An arginine on a loop, just beyond the end of a helix, is the most distinctive residue of this site on a thioesterase superfamily protein from Alphaproteobacteria. The binder facing it is a helical minibinder of 89 residues.

Target sequence: MQAIGAQRSEARFLEVVLPEQANHYGTLYGANALHIMGKAAFICATRHARCAVVMAKAETIEFVRPIRIGSIIDIRARIVEQGRSSMTVVVDILPDNPDAPEATPSVTGRFMMVAVDDDGAPMLIPPTVSLYREDIRS

Starting binder: GFWKLIKQYSNGEISYEEFRRRMKARARRILREDKGITDEEFIRRVLEKLEELIEAYREQGEDARAYLAWFVYVIQYGNEEAIQLAINS

A model of the two together, with the target as the first chain:
Amino acid sequence: MQAIGAQRSEARFLEVVLPEQANHYGTLYGANALHIMGKAAFICATRHARCAVVMAKAETIEFVRPIRIGSIIDIRARIVEQGRSSMTVVVDILPDNPDAPEATPSVTGRFMMVAVDDDGAPMLIPPTVSLYREDIRS
Amino acid sequence: GFWKLIKQYSNGEISYEEFRRRMKARARRILREDKGITDEEFIRRVLEKLEELIEAYREQGEDARAYLAWFVYVIQYGNEEAIQLAINS
């Protein structure tokens, strides 16, 4: 549980690229990169909306440079736009290189997530102020 | 659906054991009947991962809920390769 008042519009993951995630050339396989980013977008949106979400689309996915086995990658997801039921999540995979702290993403993508009810229909995203969620007098 | 069960458990409407049983039963049905998977060892591994995430949700609460939600989403909508990747995550 994050501190009170914390905005849950971002998520960050640090991971090591394992051999089973790579193709036979020793680089992170494109499908695995999309898997990593999709998971990050899903987690980010679910924590934000606090309800079921679905991925409506994956847009503009840019593979700028290869990612090799053994690399430490910094995966950052953030909500950049929100509608009534929709959330646009940008996911960046960055090299974790202390010698180049201004490094640009190795992979970036945009994902449209939609909050849904039990029947799969779009639903309104609840307000983000969760401090007083358990205030039964409200 | 899976999220309905998550809500029922979080609201105290069903016990942990009922929640665990129904989540696993639904996942098994989807794998066998909807996806036609016959590899029993693969199914076993999926259900083991599911049980791990269910237990983490019980132990850690809301911090772990999104990971469980993600995994059951992949079971429901993903192909066998996506599910295999999710097991290894």

Every structure and outcome here is a computational prediction, with no experiment behind it.

The arginine is target R50, followed in its loop by C51 and A52. The preceding helix presents H35, K39, F42, I43, T46 and R47, and the strand beyond carries V53, V54 and M55. The binder meets this surface mainly with helix 4, with help from helices 1 and 5. Each step makes mutations in the incumbent, the best binder so far, and is judged against it.

Step 1 combines D63->N in helix 4 with A86->L in helix 5. D63 has no lasting contact with the target, and A86 just grazes target H35. The variant ranks far worse and cannot be placed on the target with confidence. Leucine may be too bulky for the space near H35, but either mutation could be responsible.

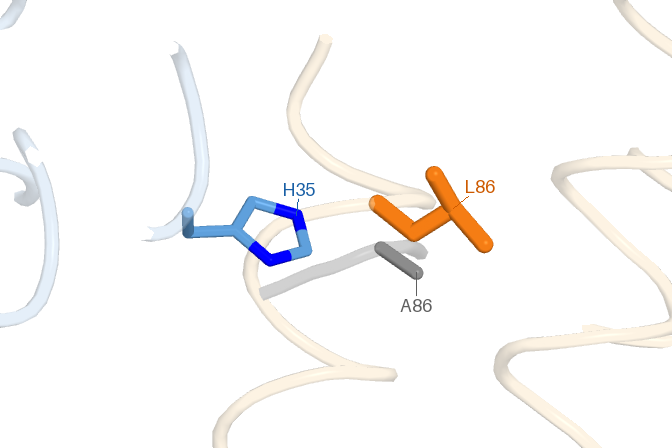
A86->L beside target H35, with the old side chain gray, the new one orange and target residues blue. Each close-up shows one of several predicted models, with close polar atoms joined by dashes; a bond that most other predictions lack is treated as absent in the text.

Step 2 makes E81->D, shortening a helix 5 side chain that brushes target A31. The ranking stays about level, and the incumbent is kept. D81 has no consistent partner, which suggests that the faint contact was worth little.

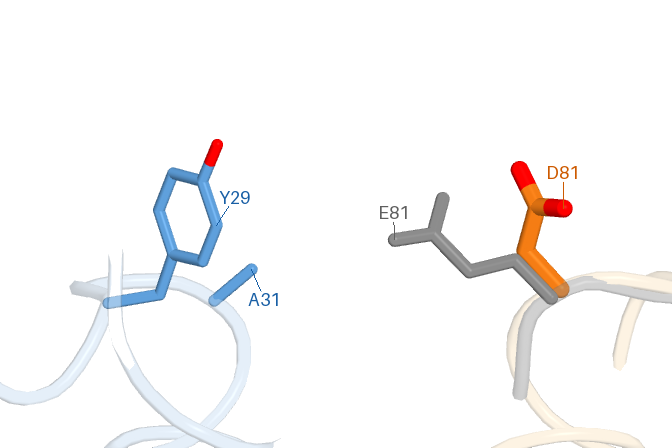
E81->D near target Y29 and A31.

Step 3 pairs D63->N with Y67->H. While D63 has no regular partner, Y67 in helix 4 lies against target F13, K39 and I43. The modelled interaction gets weaker. H67 rests on K39 and hydrogen-bonds to it but gives up F13 and I43, and N63 remains unengaged. Lost nonpolar contact without adequate compensation is one possible cause, and removal of the charge at 63 is another.

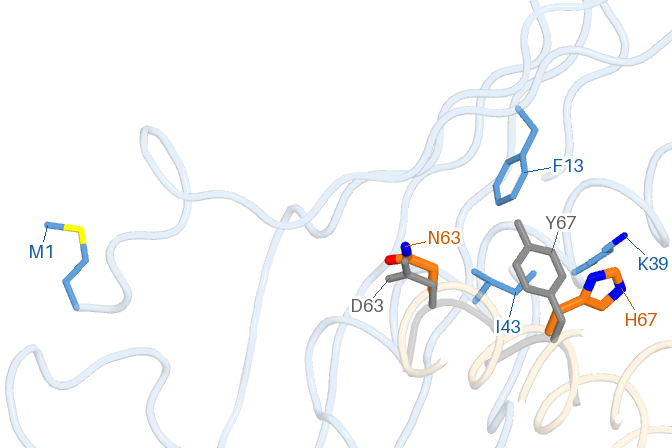
Y67->H and D63->N with target M1, F13, K39 and I43.

In step 4, E62->Y replaces the helix 4 glutamate that forms a salt bridge with target R50, and E81->Q alters the residue skimming target A31. This design underperforms in silico. Y62 lies against target R47 and hydrogen-bonds to its backbone, while Q81 keeps the light touch on A31. The new contacts probably fail to repay the loss of the charge pair.

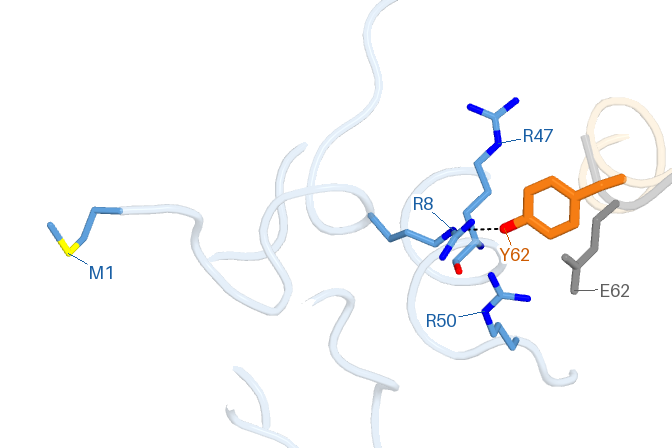
E62->Y among target M1, R8, R47 and R50.

Step 5 tries A69->F, at a helix 4 position only lightly in touch with target F42 and T46. It ranks worse. The ring packs against target T46, C51 and A52, but binder W3 loses C51, and binder Y73 loses its hydrogen bond to the backbone of target M55. The large side chain seems to win its contacts at its neighbours' expense.

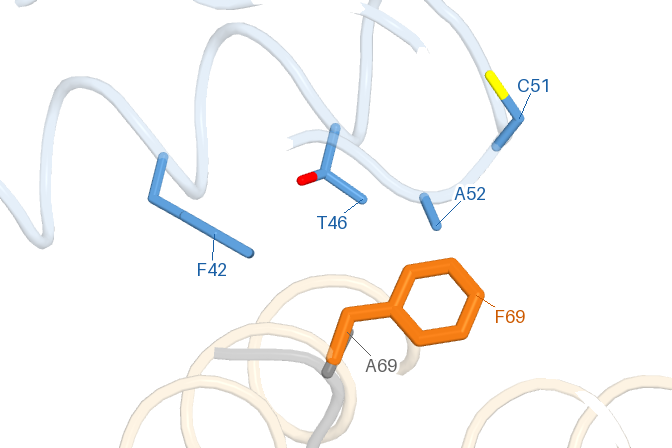
A69->F with target F42, T46, C51 and A52.

Step 6 brings Y73->M and S89->L. Besides bonding to the M55 backbone, Y73 in helix 4 leans on target F42 and V54, and the terminal S89 hydrogen-bonds to target H35. The result ranks far worse, and no reliable binding arrangement emerges. Both mutations remove a hydroxyl and one also removes an aromatic ring, all plausible costs that cannot be separated here.

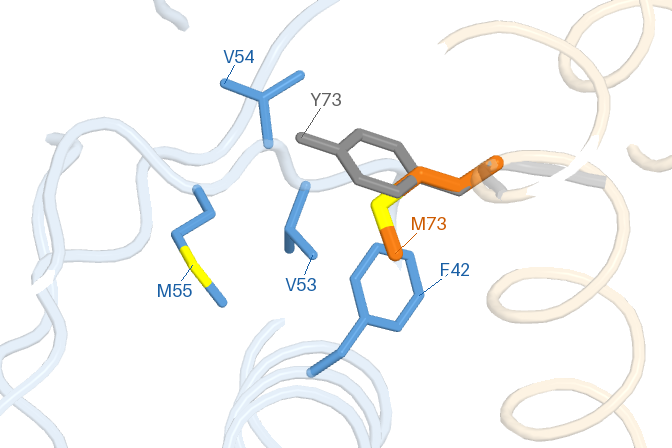
Y73->M, laid onto the earlier design's pose, with target F42, V53, V54 and M55.

Step 7 joins A69->F to W70->F. A69 grazes target F42 and T46, while its neighbour W70 covers target H35, K39 and F42. In silico, the pair underperforms. F70 keeps the tryptophan's partners, F69 meets target F42, T46, C51 and A52, and binder R65 gains a hydrogen bond to the R50 backbone. Yet binder W3 again loses C51, consistent with crowding by F69, although the smaller ring at 70 may contribute.

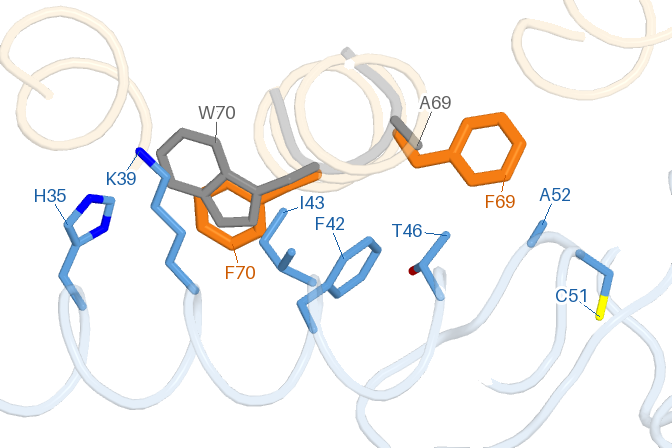
W70->F and A69->F with target H35, K39, F42, I43, T46, C51 and A52.

Step 8 makes E62->M alone, exchanging the salt-bridge partner of target R50 for a neutral side chain of similar length. The modelled interaction weakens. M62 finds no stable contact. Read alongside the tyrosine in step 4, this suggests that negative charge is what matters at 62.

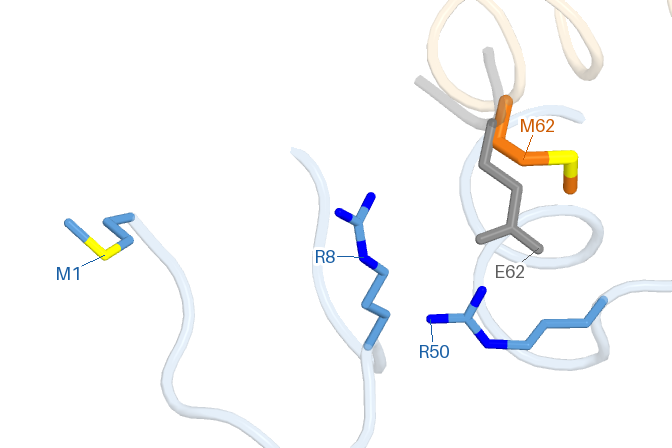
E62->M near target M1, R8 and R50.

Step 9 is Y73->V, at the tyrosine that contacts target F42, V54 and the M55 backbone. It ranks far worse, leaving the binder without a dependable placement. This time the loss belongs to position 73 alone. Valine is short, has no hydroxyl and is less comfortable in a helix, so it probably cannot span the target's helix and strand as tyrosine does.

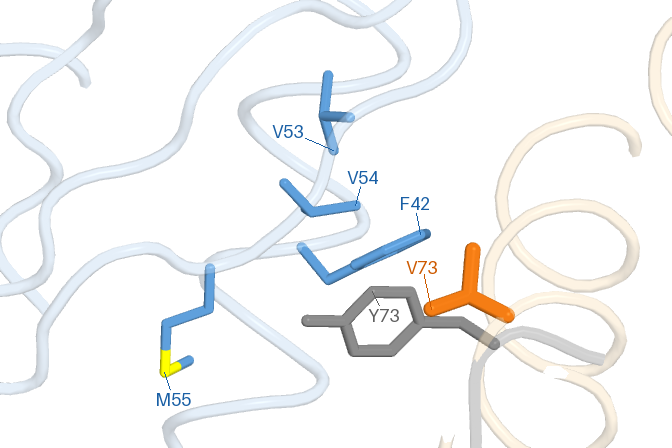
Y73->V with target F42, V53, V54 and M55.

Step 10 couples A66->N with A86->L. A66 in helix 4 nestles against target I43 and T46, and A86 sits at the fringe of target H35. The design underperforms by a wide margin in silico, and its position on the target is uncertain. Both mutations enlarge an alanine, so crowding is plausible. A86->L is shared with step 1, which casts suspicion on it without isolating it.

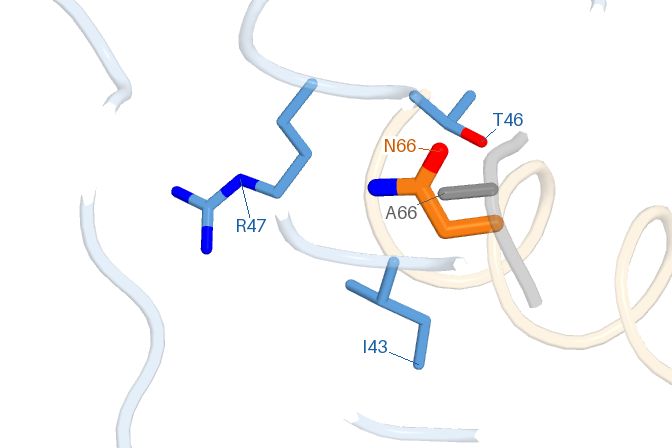
A66->N with target I43, T46 and R47.

Step 11 introduces K7->T in helix 1 and A82->L in helix 5, where the old residues make glancing contact with target D118 and H35 respectively. The modelled interaction is essentially unchanged, so the starting design remains the incumbent. T7 has no regular partner, and L82 now presses on H35. An added contact need not make a better design.

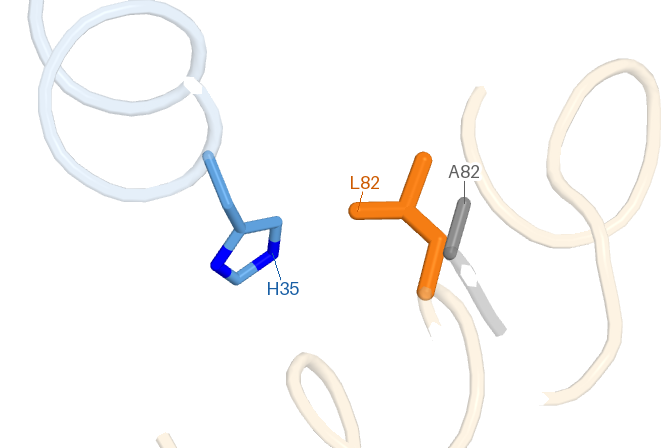
A82->L beside target H35.

Step 12 reverses a charge in helix 4 with R65->E. The old arginine sits close to target R50, positive beside positive. The modelled interaction gets stronger, and the mutation is carried forward. E65 shows no persistent contact in this structure, so the gain most likely comes from relieving repulsion and making the surroundings of R50 more negative.

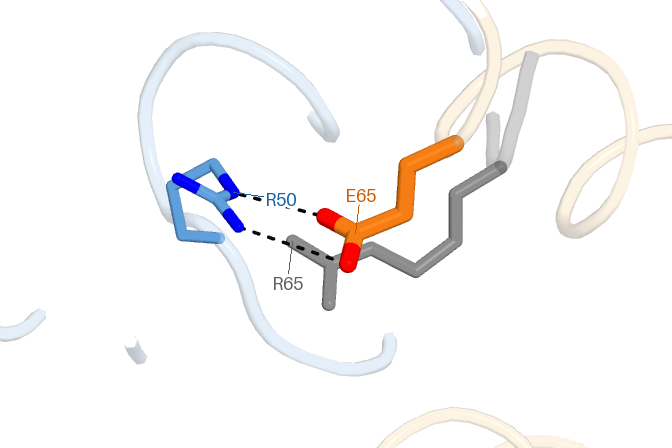
R65->E beside target R50.

Step 13 makes W70->Y and F71->L. W70 lies across target H35, K39 and F42, whereas F71 has no settled contact with the target. The variant outperforms the incumbent in silico and takes its place. Y70 keeps K39 and F42, and L71 stays off the interface. Elsewhere, binder K7 gains a hydrogen bond to the R50 backbone and binder S89 one to K39, while binder Y73 loses its bond to M55. A small shift in how the binder sits may explain this, but neither mutation can take the credit alone.

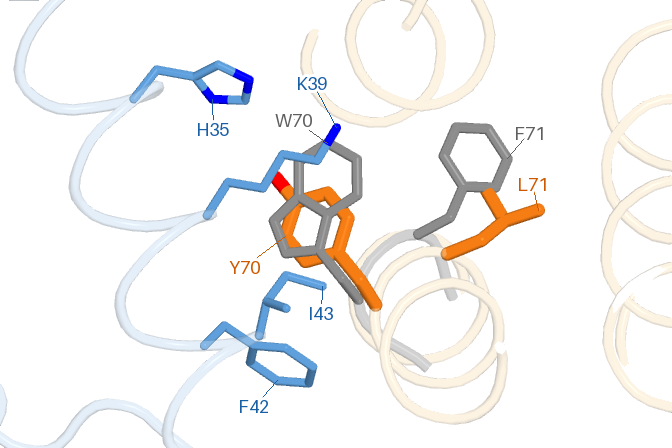
W70->Y and F71->L with target H35, K39, F42 and I43.

Step 14 is E65->D. In the current incumbent, E65 forms a salt bridge with target R50. The modelled interaction becomes much weaker. D65 holds no steady contact, binder W3 loses target T46, and binder K7 loses its bond to the R50 backbone. Aspartate has the same charge but is one methylene shorter, so reach appears to matter here too.

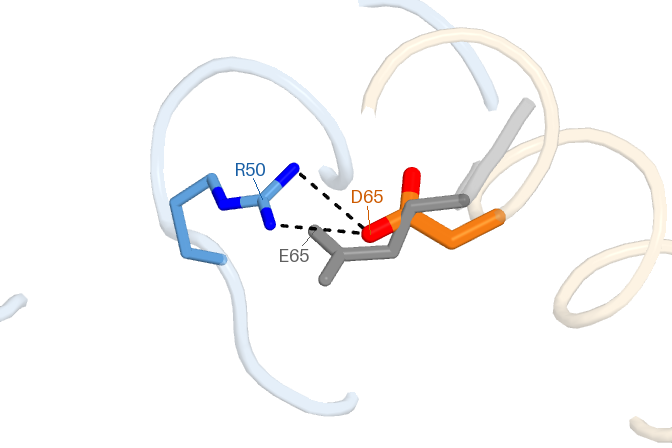
E65->D beside target R50.

Step 15 combines A69->G and Y70->T. A69 skims target F42 and T46, and Y70 rests on target K39 and F42. This ranks far worse, with no trustworthy arrangement of the complex. Threonine offers much less surface than an aromatic ring, and glycine tends to loosen helices, so both the packing and helix 4 itself may suffer.

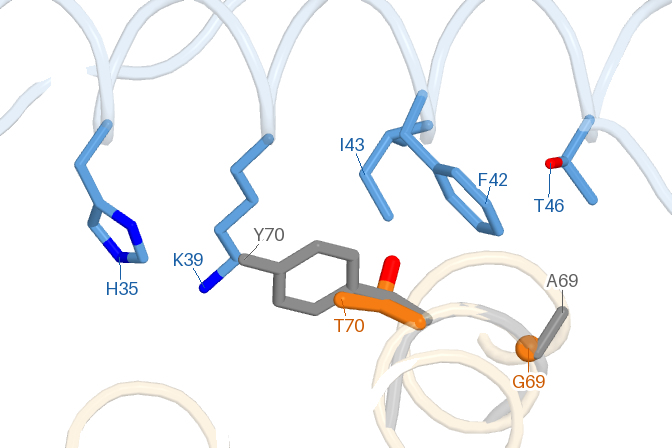
Y70->T and A69->G, laid onto the earlier design's pose, with target H35, K39, F42, I43 and T46.

Step 16 pairs I54->L, at a helix 3 position off the interface, with Y67->E, where the tyrosine now touches target F13 and I43. The ranking hardly moves, and neither mutation is kept. Binder L54 stays unengaged, while E67 forms a salt bridge with target R47. That charge pair may offset the lost ring contacts in a way the histidine of step 3 does not, though each variant carries a second mutation.

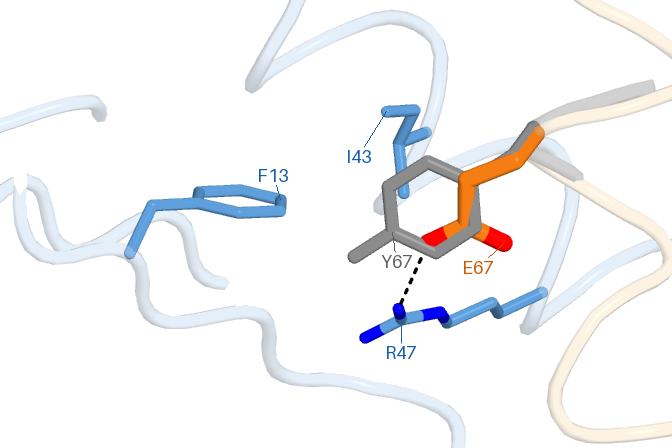
Y67->E with target F13, I43 and R47.

Step 17 makes K7->R and V72->P. K7 hydrogen-bonds to the backbone of target R50 while lying near its positive charge, and V72 in helix 4 has no regular target partner. The design ranks better and becomes the incumbent. R7 stays near that charge without the hydrogen bond and P72 makes no lasting contact, so their own contacts do not explain the gain. Along helix 4, however, A69 now packs against target F42, Y77 meets target V54, and Y73 regains its bond to M55. Proline usually disrupts a helix, and here it might bend one toward the target, but its effect is not separated from that of R7.

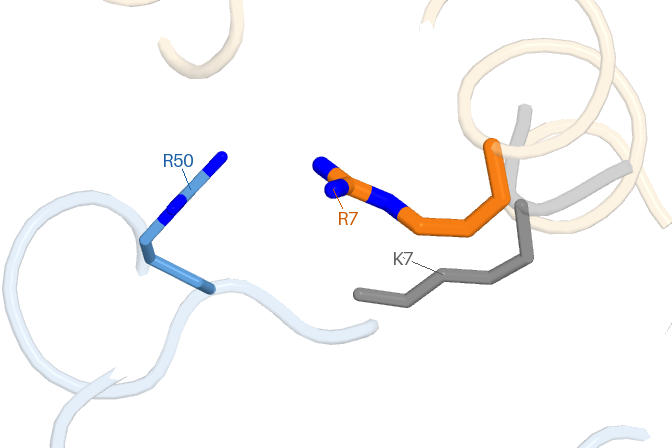
K7->R beside target R50.

Step 18 applies E65->R and P72->M, replacing a salt-bridge partner of target R50 and a proline that stays clear of the target. The variant underperforms heavily in silico. R65 again puts like charges together, and M72 finds no partner. Binder E62 stops packing against R50, and binder Y77 leaves target V54. Binder R7 trades its closeness to R50 for a salt bridge with target D118, evidently too little compensation. The charge reversal is the likely culprit given step 12, although losing the proline may add to the cost.

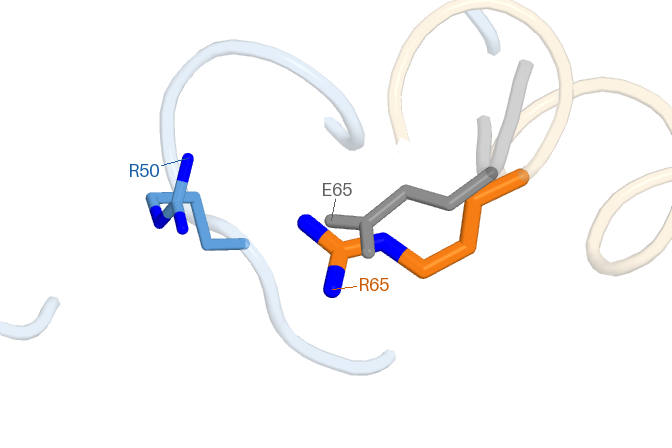
E65->R beside target R50.

Step 19 tests A66->N with A86->T. A66 is tucked against target I43, T46 and R47, and A86 grazes target H35. The modelled interaction gets far weaker. N66 keeps T46 and R47 but loses I43, while T86 touches H35 as lightly as before. As in step 10, a larger polar side chain may fit poorly beside I43, but position 86 changes in both cases.

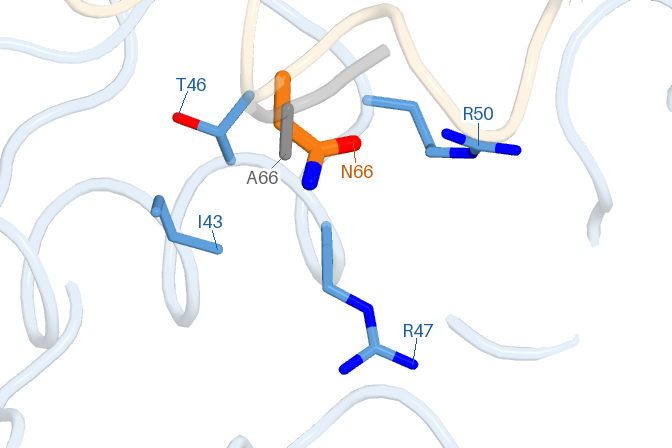
A66->N with target I43, T46, R47 and R50.

The best design overall is the incumbent from step 17, carrying K7->R, R65->E, W70->Y, F71->L and V72->P. It ranks far better than the start, and its interface is predicted with confidence.

Final binder: GFWKLIRQYSNGEISYEEFRRRMKARARRILREDKGITDEEFIRRVLEKLEELIEAYREQGEDAEAYLAYLPYVIQYGNEEAIQLAINS

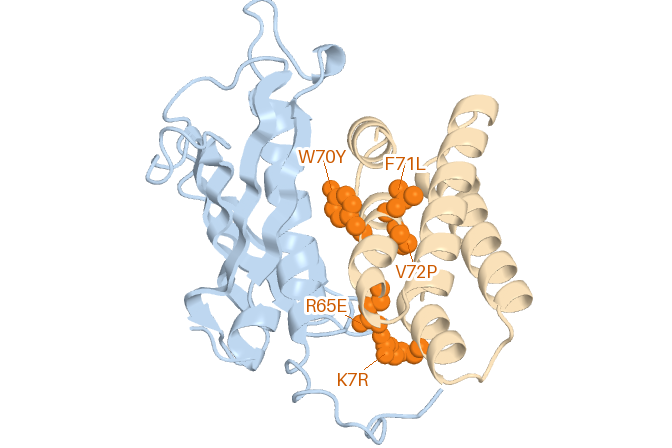
The whole final complex, with the target pale blue, the binder pale orange and side chains that differ from the start as orange spheres.

For this target, the predictions favor a binder helix that is acidic at one end and aromatic toward the other. Glutamates at binder positions 62 and 65 pair with target R50, and E62 also reaches target R8. Alanines at 66 and 69 fit closely against the target helix, around F42, I43 and T46. An aromatic ring at 70 covers target H35, K39 and F42, and tyrosine at 73 links target F42 and V54 to the M55 backbone. Around this core, binder W3 lies on the R50 loop, Y77 on target V54 and L85 on target H35. Position 67 appears to accept either a tyrosine against target F13 and I43 or a glutamate paired with target R47.

The clearest things to avoid, from single mutations, are a neutral residue at 62, arginine or the shorter aspartate at 65, a bulky ring at 69 and a small aliphatic side chain at 73. On the less certain evidence of paired mutations, the predictions also disfavor asparagine at 66, glycine at 69 together with loss of the ring at 70, and enlarging the alanine at 86.